Shaping a nanobody against an archaeal OB domain

The surface this nanobody covers is a set of beta strands and neighbouring loops on an OB domain-containing protein from Archaea. It mixes aromatic side chains with charged and small polar ones.

The target sequence is MKAKDLRAESKVDSIELTVTSKGEVREFSSRSGAVGKVCDCKVKDADGDELQVTLWNEEIERVQANDRIRISNGWVREWRGNLQVSAGRYGRLEVLK

The starting nanobody is QVQLQESGGGLVQAGGSLRLSCAASGNFIRDRPVGWYRQAPGKERELVAGITSGGSTDYADSVKGRFTISRDNAKNTVYLQMNSLKPEDTAVYYCAVAKGTLPDGDEIYAYWGQGTQVTVSS

In silico complex, binder last:
Amino acid sequence: MKAKDLRAESKVDSIELTVTSKGEVREFSSRSGAVGKVCDCKVKDADGDELQVTLWNEEIERVQANDRIRISNGWVREWRGNLQVSAGRYGRLEVLK
Amino acid sequence: QVQLQESGGGLVQAGGSLRLSCAASGNFIRDRPVGWYRQAPGKERELVAGITSGGSTDYADSVKGRFTISRDNAKNTVYLQMNSLKPEDTAVYYCAVAKGTLPDGDEIYAYWGQGTQVTVSS
Repeated sequence: MKAKDLRAESKVDSIELTVTSKGEVREFSSRSGAVGKVCDCKVKDADGDELQVTLWNEEIERVQANDRIRISNGWVREWRGNLQVSAGRYGRLEVLK
Repeated sequence: QVQLQESGGGLVQAGGSLRLSCAASGNFIRDRPVGWYRQAPGKERELVAGITSGGSTDYADSVKGRFTISRDNAKNTVYLQMNSLKPEDTAVYYCAVAKGTLPDGDEIYAYWGQGTQVTVSS
């Protein structure tokens, strides 16, 4: 899939992205009491279209600027007018060579 | 960059009241889920009160009937009215704004203020 095919509040089967920068790492608390870390990254697809990827917990240390990544069975959210993709609970984030 | 600012904390005697305010730059708070958390020394940060984008509220059992969360979208501000305060309510109170939800619908608060101290003397 490409960035232009994504819709907020929908699944993404597979998308390949290049990380251009990592944002600030933030602590989170969930309403149910879970705690952890979250980081938004700026990314581009093969067409050069920009979007964001949300990294959760251990994903943050696995992903660096300029990495190519694949997200499978991911989820698309909208935040502050930007689409954000994450692997979430059931998806997978892979760092490609 | 979003900045959240709590105000209204202070020292109050048991049985007293305080009203906390949480404001942010721009429209960051407007129509978003907001939570008030507190953290006492040596304890974990706990959710005290939440308000959804639609205005529904929920409370920790320890504060039900005493605390009221509310919002004023025209002022981009969320409030926590705290009545019948007890020494156990002594803590730093934090405003938090939701970033989104996990796939299971669990709300995620990732934007935090600096905190305001509330001290309740006996």

Numbering runs sequentially along each chain rather than following an antibody scheme. All structures and changes in binding here are computed, not measured. Each round mutates the running best, initially the starting nanobody, and is compared with it. Residues belong to the binder unless marked as the target's.

1. Problem: Does D58Y compromise binding relative to the running best? Solution: No, it is a predicted improvement. Asp58 in CDR2 forms a salt bridge with target Arg31, whereas Tyr58 packs against that arginine. An aromatic ring can lie along arginine's flat, charged end, which may be worth more than an exposed ion pair. Asp104 also gains a salt bridge to target Arg89. Tyr58 is carried forward.

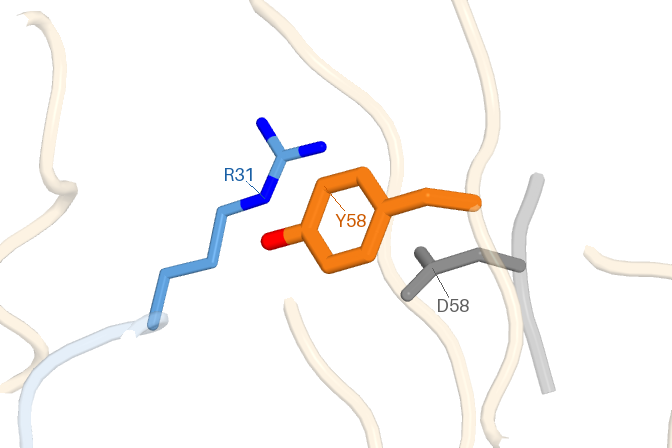
D58Y beside target Arg31, with the old side chain gray, the new one orange and target residues blue. The close-ups each come from a single predicted structure, whose polar contacts are dashed; only those that persist from model to model count as bonds in the text.

2. Problem: Should we prioritize R32Q when choosing which binders to make? Solution: There is no particular reason to, as predicted binding is about unchanged. Arg32 in CDR1 rests against target Trp79, while glutamine only grazes it. Neither that packing nor the positive charge appears essential. The running best keeps Arg32.

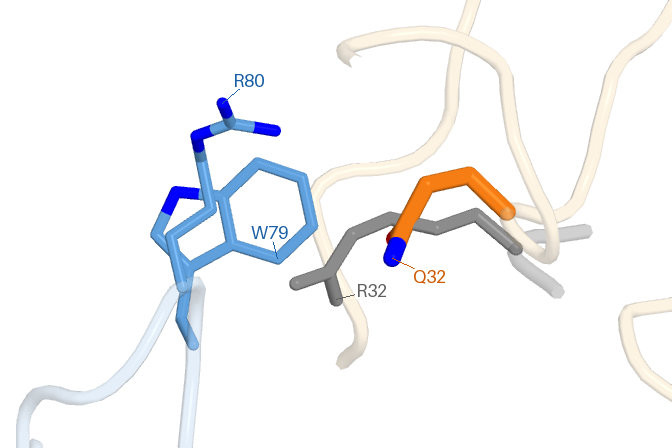
R32Q with target Trp79 and Arg80.

3. Problem: Does G100F improve or worsen binding? Solution: It is predicted to improve it. Gly100 in CDR3 has no lasting contact with the target, but phenylalanine reaches target Thr54, Trp56 and Arg77. The ring probably covers surface that glycine leaves bare, outweighing the loss of Lys99's packing on target Val38. Phe100 joins the running best.

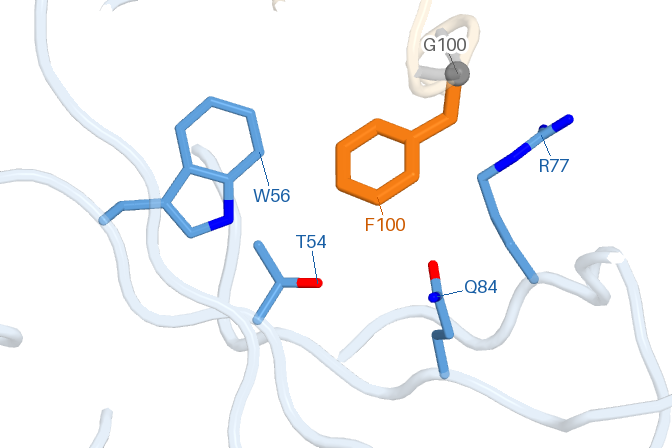
G100F with target Thr54, Trp56, Arg77 and Gln84.

4. Problem: After A98P, K99R and F100G, does binding go down? Solution: Yes, it is predicted to fall sharply. Before these CDR3 mutations, Ala98 makes no stable contact, Lys99 pairs with target Asp40, and Phe100 covers target Thr54, Trp56 and Arg77. Afterwards, the binder cannot be placed reliably. Losing the ring likely costs something, and proline may strain the loop's base, but we cannot separate the three effects. The variant is dropped.

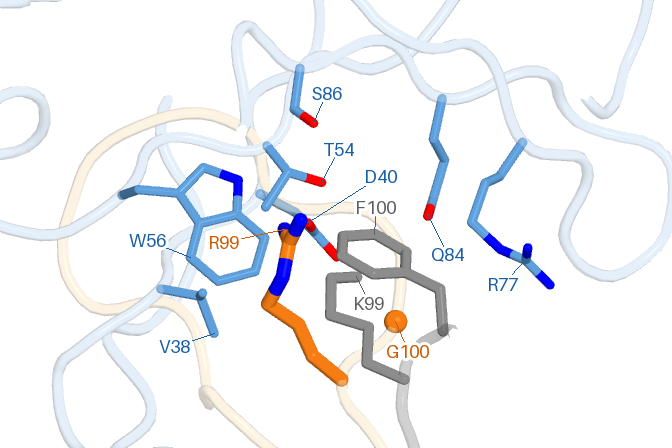
K99R and F100G laid onto the earlier design's pose, with target Val38, Asp40, Thr54, Trp56 and Arg77.

5. Problem: Is binding lower or higher after Y58D, F100G and E107D? Solution: Lower, by prediction. Asp58 hardly reaches target Arg31, and Gly100 gives up the ring's packing. In CDR3, the shorter Asp107 keeps the backbone hydrogen bond to target Arg31 but loses glutamate's packing and salt bridge. Lys99 and Tyr109 pick up packing on target Val38 and Ser29, respectively. Since two earlier gains are undone together, we cannot assign a cost to E107D itself. The running best stands.

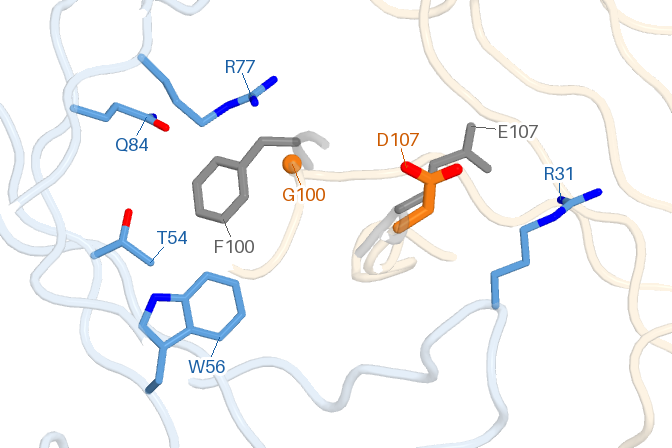
E107D and F100G with target Arg31, Thr54, Trp56 and Arg77.

6. Problem: Would F100W, E107G and A110M hurt how this binder sticks? Solution: Yes, they are predicted to hurt badly. Trp100 covers the same target residues as phenylalanine, and Met110 in CDR3 packs on target Phe28 and Val38, which alanine only brushes. Gly107, however, loses glutamate's whole grip on target Arg31. The binder shifts, and Tyr37, Thr101 and Asp106 each lose a contact. Lost anchoring or added bulk could be responsible. None is kept.

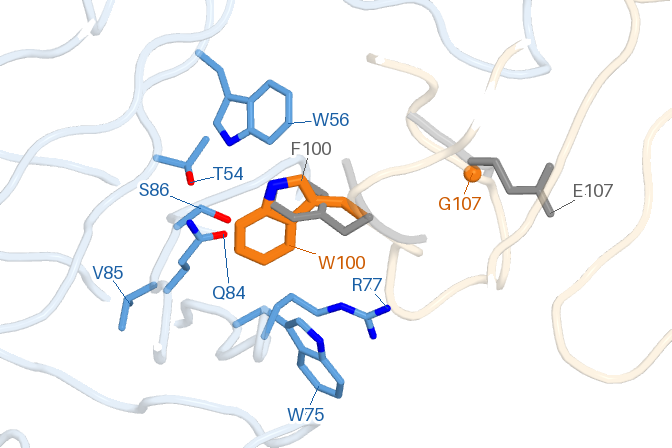
F100W and E107G, with target Thr54, Trp56, Trp75 and Arg77 among the residues drawn.

7. Problem: Does T52Q compromise binding? Solution: No, it roughly matches the running best in the prediction. Threonine and glutamine at this CDR2 position both make only glancing contact with target Arg31, so the extra length seems to find nothing useful. Thr52 stays.

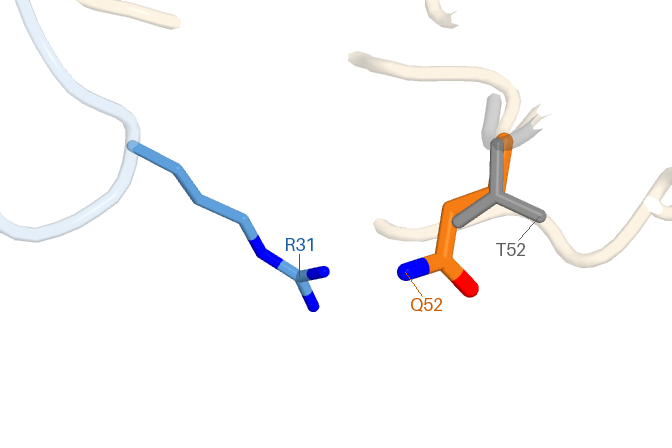
T52Q near target Arg31.

8. Problem: Should we prioritize the combination F100G, P103V and D106W? Solution: No, predicted binding falls steeply. Within CDR3, Gly100 loses the ring's contacts, and Val103 lies against target Tyr90 where proline lay against target Trp75. Trp106 packs on target Arg31 and Ser32 but gives up aspartate's hydrogen bonds to that loop. The binder moves, breaking Asp104's salt bridge to target Arg89 and Ile108's contact with target Ser30. The mutations may jointly reshape CDR3, and all are discarded.

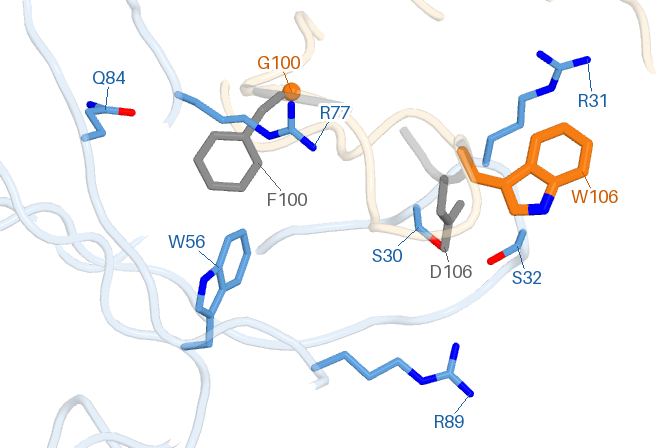
D106W and F100G with target Ser30, Arg31, Ser32, Trp56 and Arg77.

9. Problem: Do R32L, T52D and Y109W improve or worsen binding? Solution: They worsen predicted binding greatly. Leu32 still packs on target Trp79, and Asp52 remains at the fringe of target Arg31. Trp109 in CDR3 keeps tyrosine's backbone hydrogen bond to target Ser29, but its packing moves from target Arg31 to target Ser29 and Ser30. Phe28 loses target Trp79, and framework Leu47 loses target Arg31. Weaker cover of those two residues may explain the drop, though no mutation is isolated. The running best is unchanged.

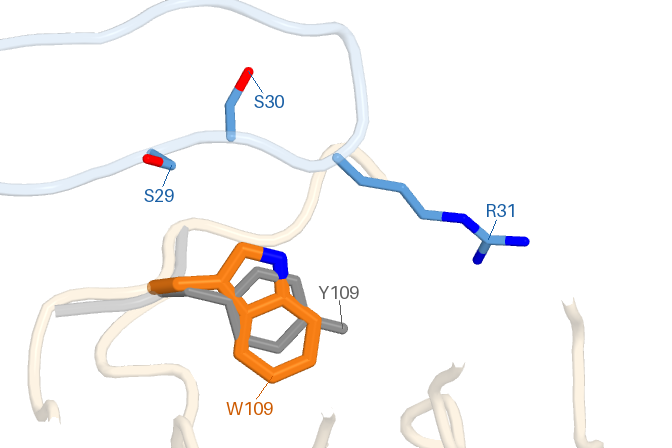
Y109W with target Ser29, Ser30 and Arg31.

10. Problem: After K99L, does binding go down? Solution: No, it is predicted to go up. Lys99 offers a salt bridge to target Asp40. Leucine instead packs on target Val38, Asp40 and Thr54, and its backbone hydrogen-bonds to target Gln84. Neighbouring Phe100 gains target Trp75, Gln84 and Ser86, although Ile108 loses target Ser30. A compact nonpolar side chain seems to seat the loop better, even beside an acid. Leu99 is adopted.

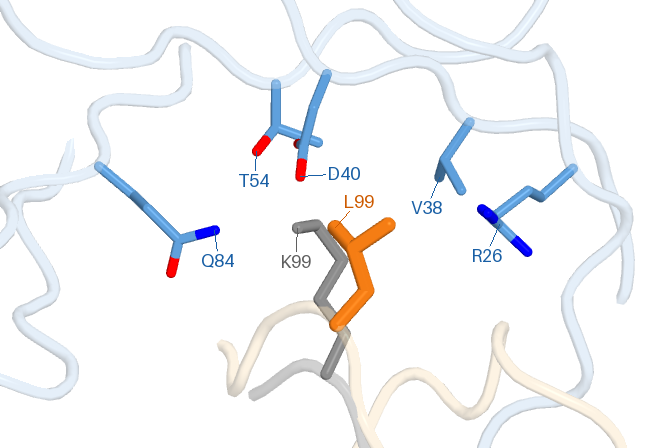
K99L with target Val38, Asp40, Thr54 and Gln84.

11. Problem: Is binding lower or higher after T101V? Solution: Higher, according to the prediction. Thr101 in CDR3 packs on target Arg77, and valine adds target Trp79. The two side chains have nearly the same shape, so a methyl probably suits the tryptophan ring better than a hydroxyl does. Pro33 and the backbone of Leu99 also engage target Trp79, while Tyr109 slips off target Arg31. Val101 is carried forward.

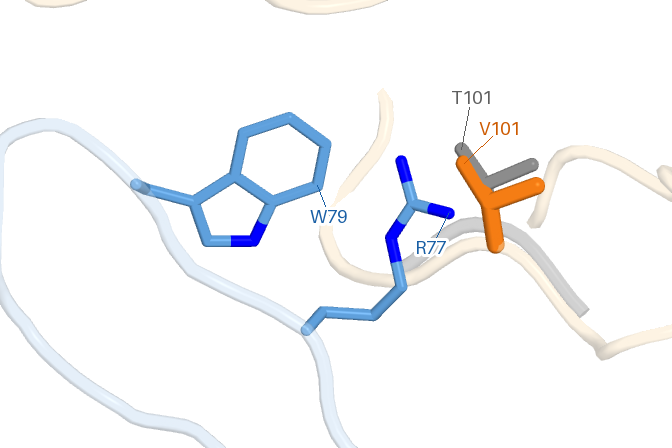
T101V with target Arg77 and Trp79.

12. Problem: Would R32I hurt how the binder sticks? Solution: Yes, a large loss is predicted. Isoleucine packs on target Trp79 just as arginine does. Elsewhere, Asn27 loses target Arg80 and Leu99 loses target Asp40 and Thr54, while Phe100 gains target Thr54 and Ile108 regains target Ser30. These shifts do not readily explain so large a drop. Since glutamine is tolerated and leucine appears in another poor variant, the position may prefer a flexible polar side chain. Arg32 stays.

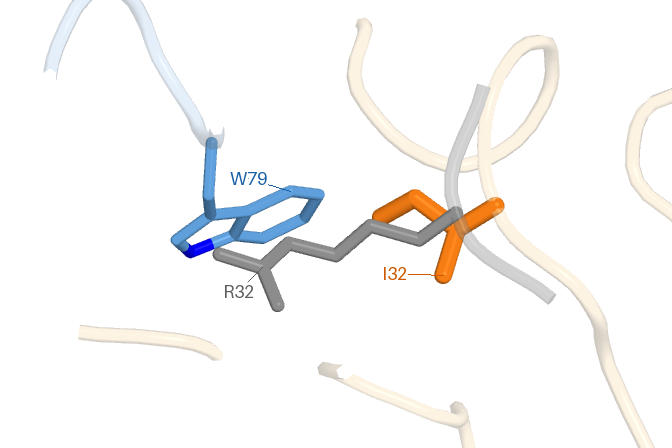
R32I beside target Trp79.

13. Problem: Does Y109I compromise binding? Solution: Yes, severely, in the prediction. Tyr109 makes a backbone-to-backbone hydrogen bond with target Ser29, and with isoleucine no dependable placement of the binder emerges. Isoleucine could in principle make the same bond, so the ring may help hold CDR3 in shape, though the contacts do not show this. Tyr109 is retained.

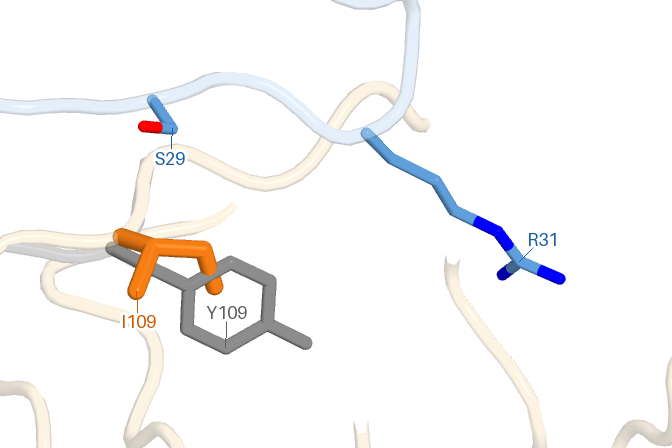
Y109I with target Ser29 and Arg31.

14. Problem: Should we prioritize R30M, L99I and D106G together? Solution: Yes, predicted binding rises. Arg30 in CDR1 sits near the like charge of target Arg80, and methionine removes that likely repulsion while scarcely making contact. Ile99 keeps target Val38, Asp40 and Gln84 but loses target Thr54 and Trp79. Gly106 surrenders aspartate's hydrogen bonds to target Ser30, Arg31 and Ser32, and its salt bridge to target Arg89. Meanwhile, Asp31 gains packing on target Trp79 and a hydrogen bond to the backbone of target Arg80, and Ile108 regains target Ser30. Charge relief is a plausible cause, but the credit belongs to the set, and all three are kept.

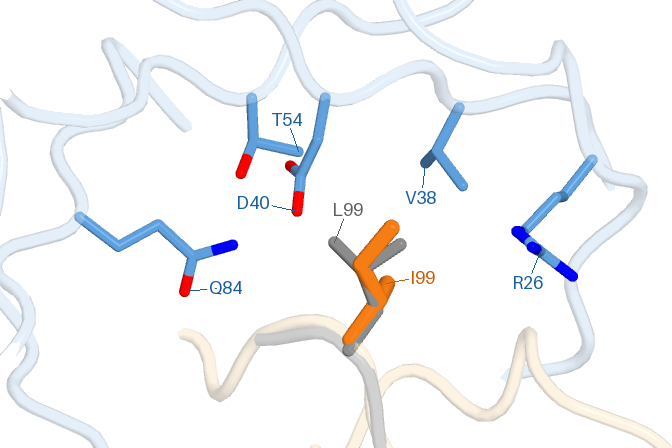
L99I with target Val38, Asp40, Thr54 and Gln84.

15. Problem: Does E107Y improve or worsen binding? Solution: It makes predicted binding far worse. Glu107 holds target Arg31 through a backbone hydrogen bond, packing and a salt bridge, whereas the tyrosine variant has no convincing bound arrangement. Aspartate and glycine also lose the salt bridge in poorer combinations, suggesting that both charge and reach matter here. Glu107 remains.

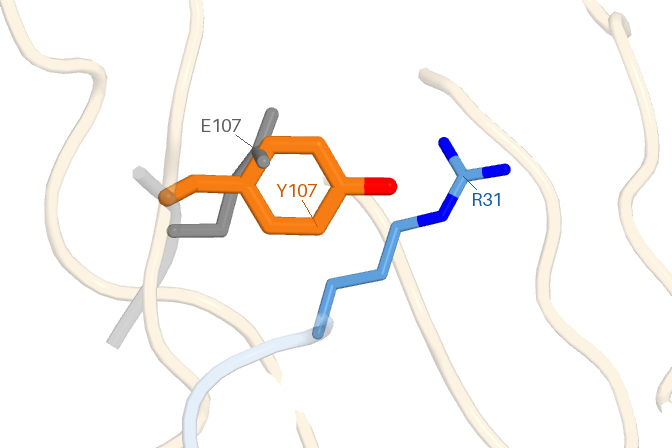
E107Y beside target Arg31.

16. Problem: After L102Y, does binding go down? Solution: Yes, it is predicted to. Leu102 in CDR3 packs on target Trp56, and its backbone hydrogen-bonds to target Arg77. Tyrosine keeps the packing, reaches target Gly88 and hydrogen-bonds to target Trp56 and Ser86. Yet the backbone bonds from positions 101 and 102 to target Arg77 disappear, Asp31 leaves target Trp79, and Tyr109 loses contact with target Arg31. The larger ring may displace the loop. Leu102 stays.

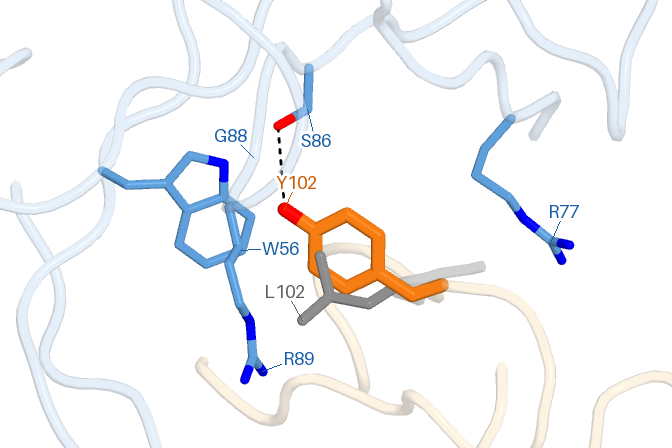
L102Y with target Trp56, Arg77, Ser86 and Gly88.

17. Problem: Is binding lower or higher after Y111R? Solution: Much lower, by prediction. Tyr111 in CDR3 packs on target Arg26, and the arginine variant cannot be positioned with confidence. Replacing a ring with a positive charge beside another arginine plausibly trades packing for repulsion. The mutation is set aside.

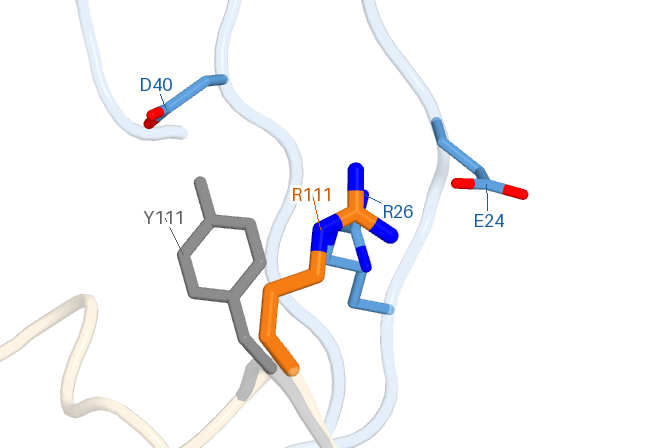
Y111R laid onto the earlier design's pose, with target Glu24, Arg26 and Asp40.

The best design overall comes from round 14 and carries R30M, D58Y, K99I, G100F, T101V and D106G. It is predicted to bind far better than the start, with a confidently modelled interface.

Its sequence is QVQLQESGGGLVQAGGSLRLSCAASGNFIMDRPVGWYRQAPGKERELVAGITSGGSTYYADSVKGRFTISRDNAKNTVYLQMNSLKPEDTAVYYCAVAIFVLPDGGEIYAYWGQGTQVTVSS

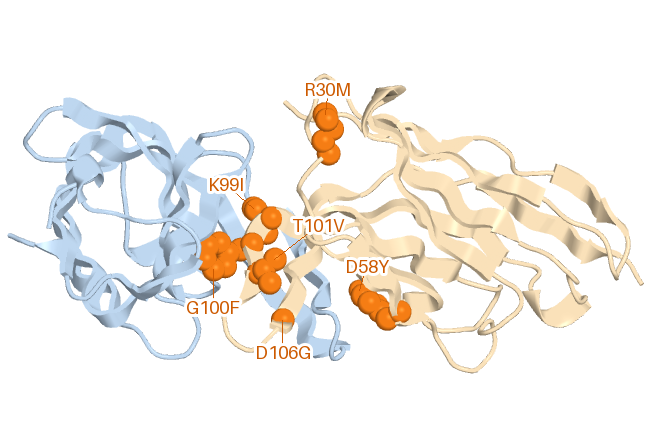
The final complex, with the target pale blue, the binder pale orange and side chains that differ from the start as orange spheres.

What does this target want from a binder? The predictions favor a nonpolar stretch in CDR3: leucine or isoleucine at 99 over target Val38 and Asp40, phenylalanine at 100 against target Trp56, Trp75 and Arg77, valine at 101 beside target Trp79, and leucine at 102. Backbone hydrogen bonds to target Arg77 and Gln84 support this stretch.

They also favor surrounding target Arg31 with Tyr58, Glu107 and Tyr109, and placing Tyr111 against target Arg26. Ile108 packs between target Phe28 and Trp56, while Tyr109 and framework Trp112 hydrogen-bond to the backbone of the target strand leading to Arg31. In CDR1, a flexible polar residue seems to suit position 32, and an uncharged one may suit position 30.

The predictions argue against isoleucine at 32 or 109, tyrosine at 102 or 107, glycine at 100, and positive charge at 111. Salt bridges need judging individually: those from positions 58 and 99 are profitably traded for packing, while every variant that gives up the one from Glu107 is predicted to bind worse.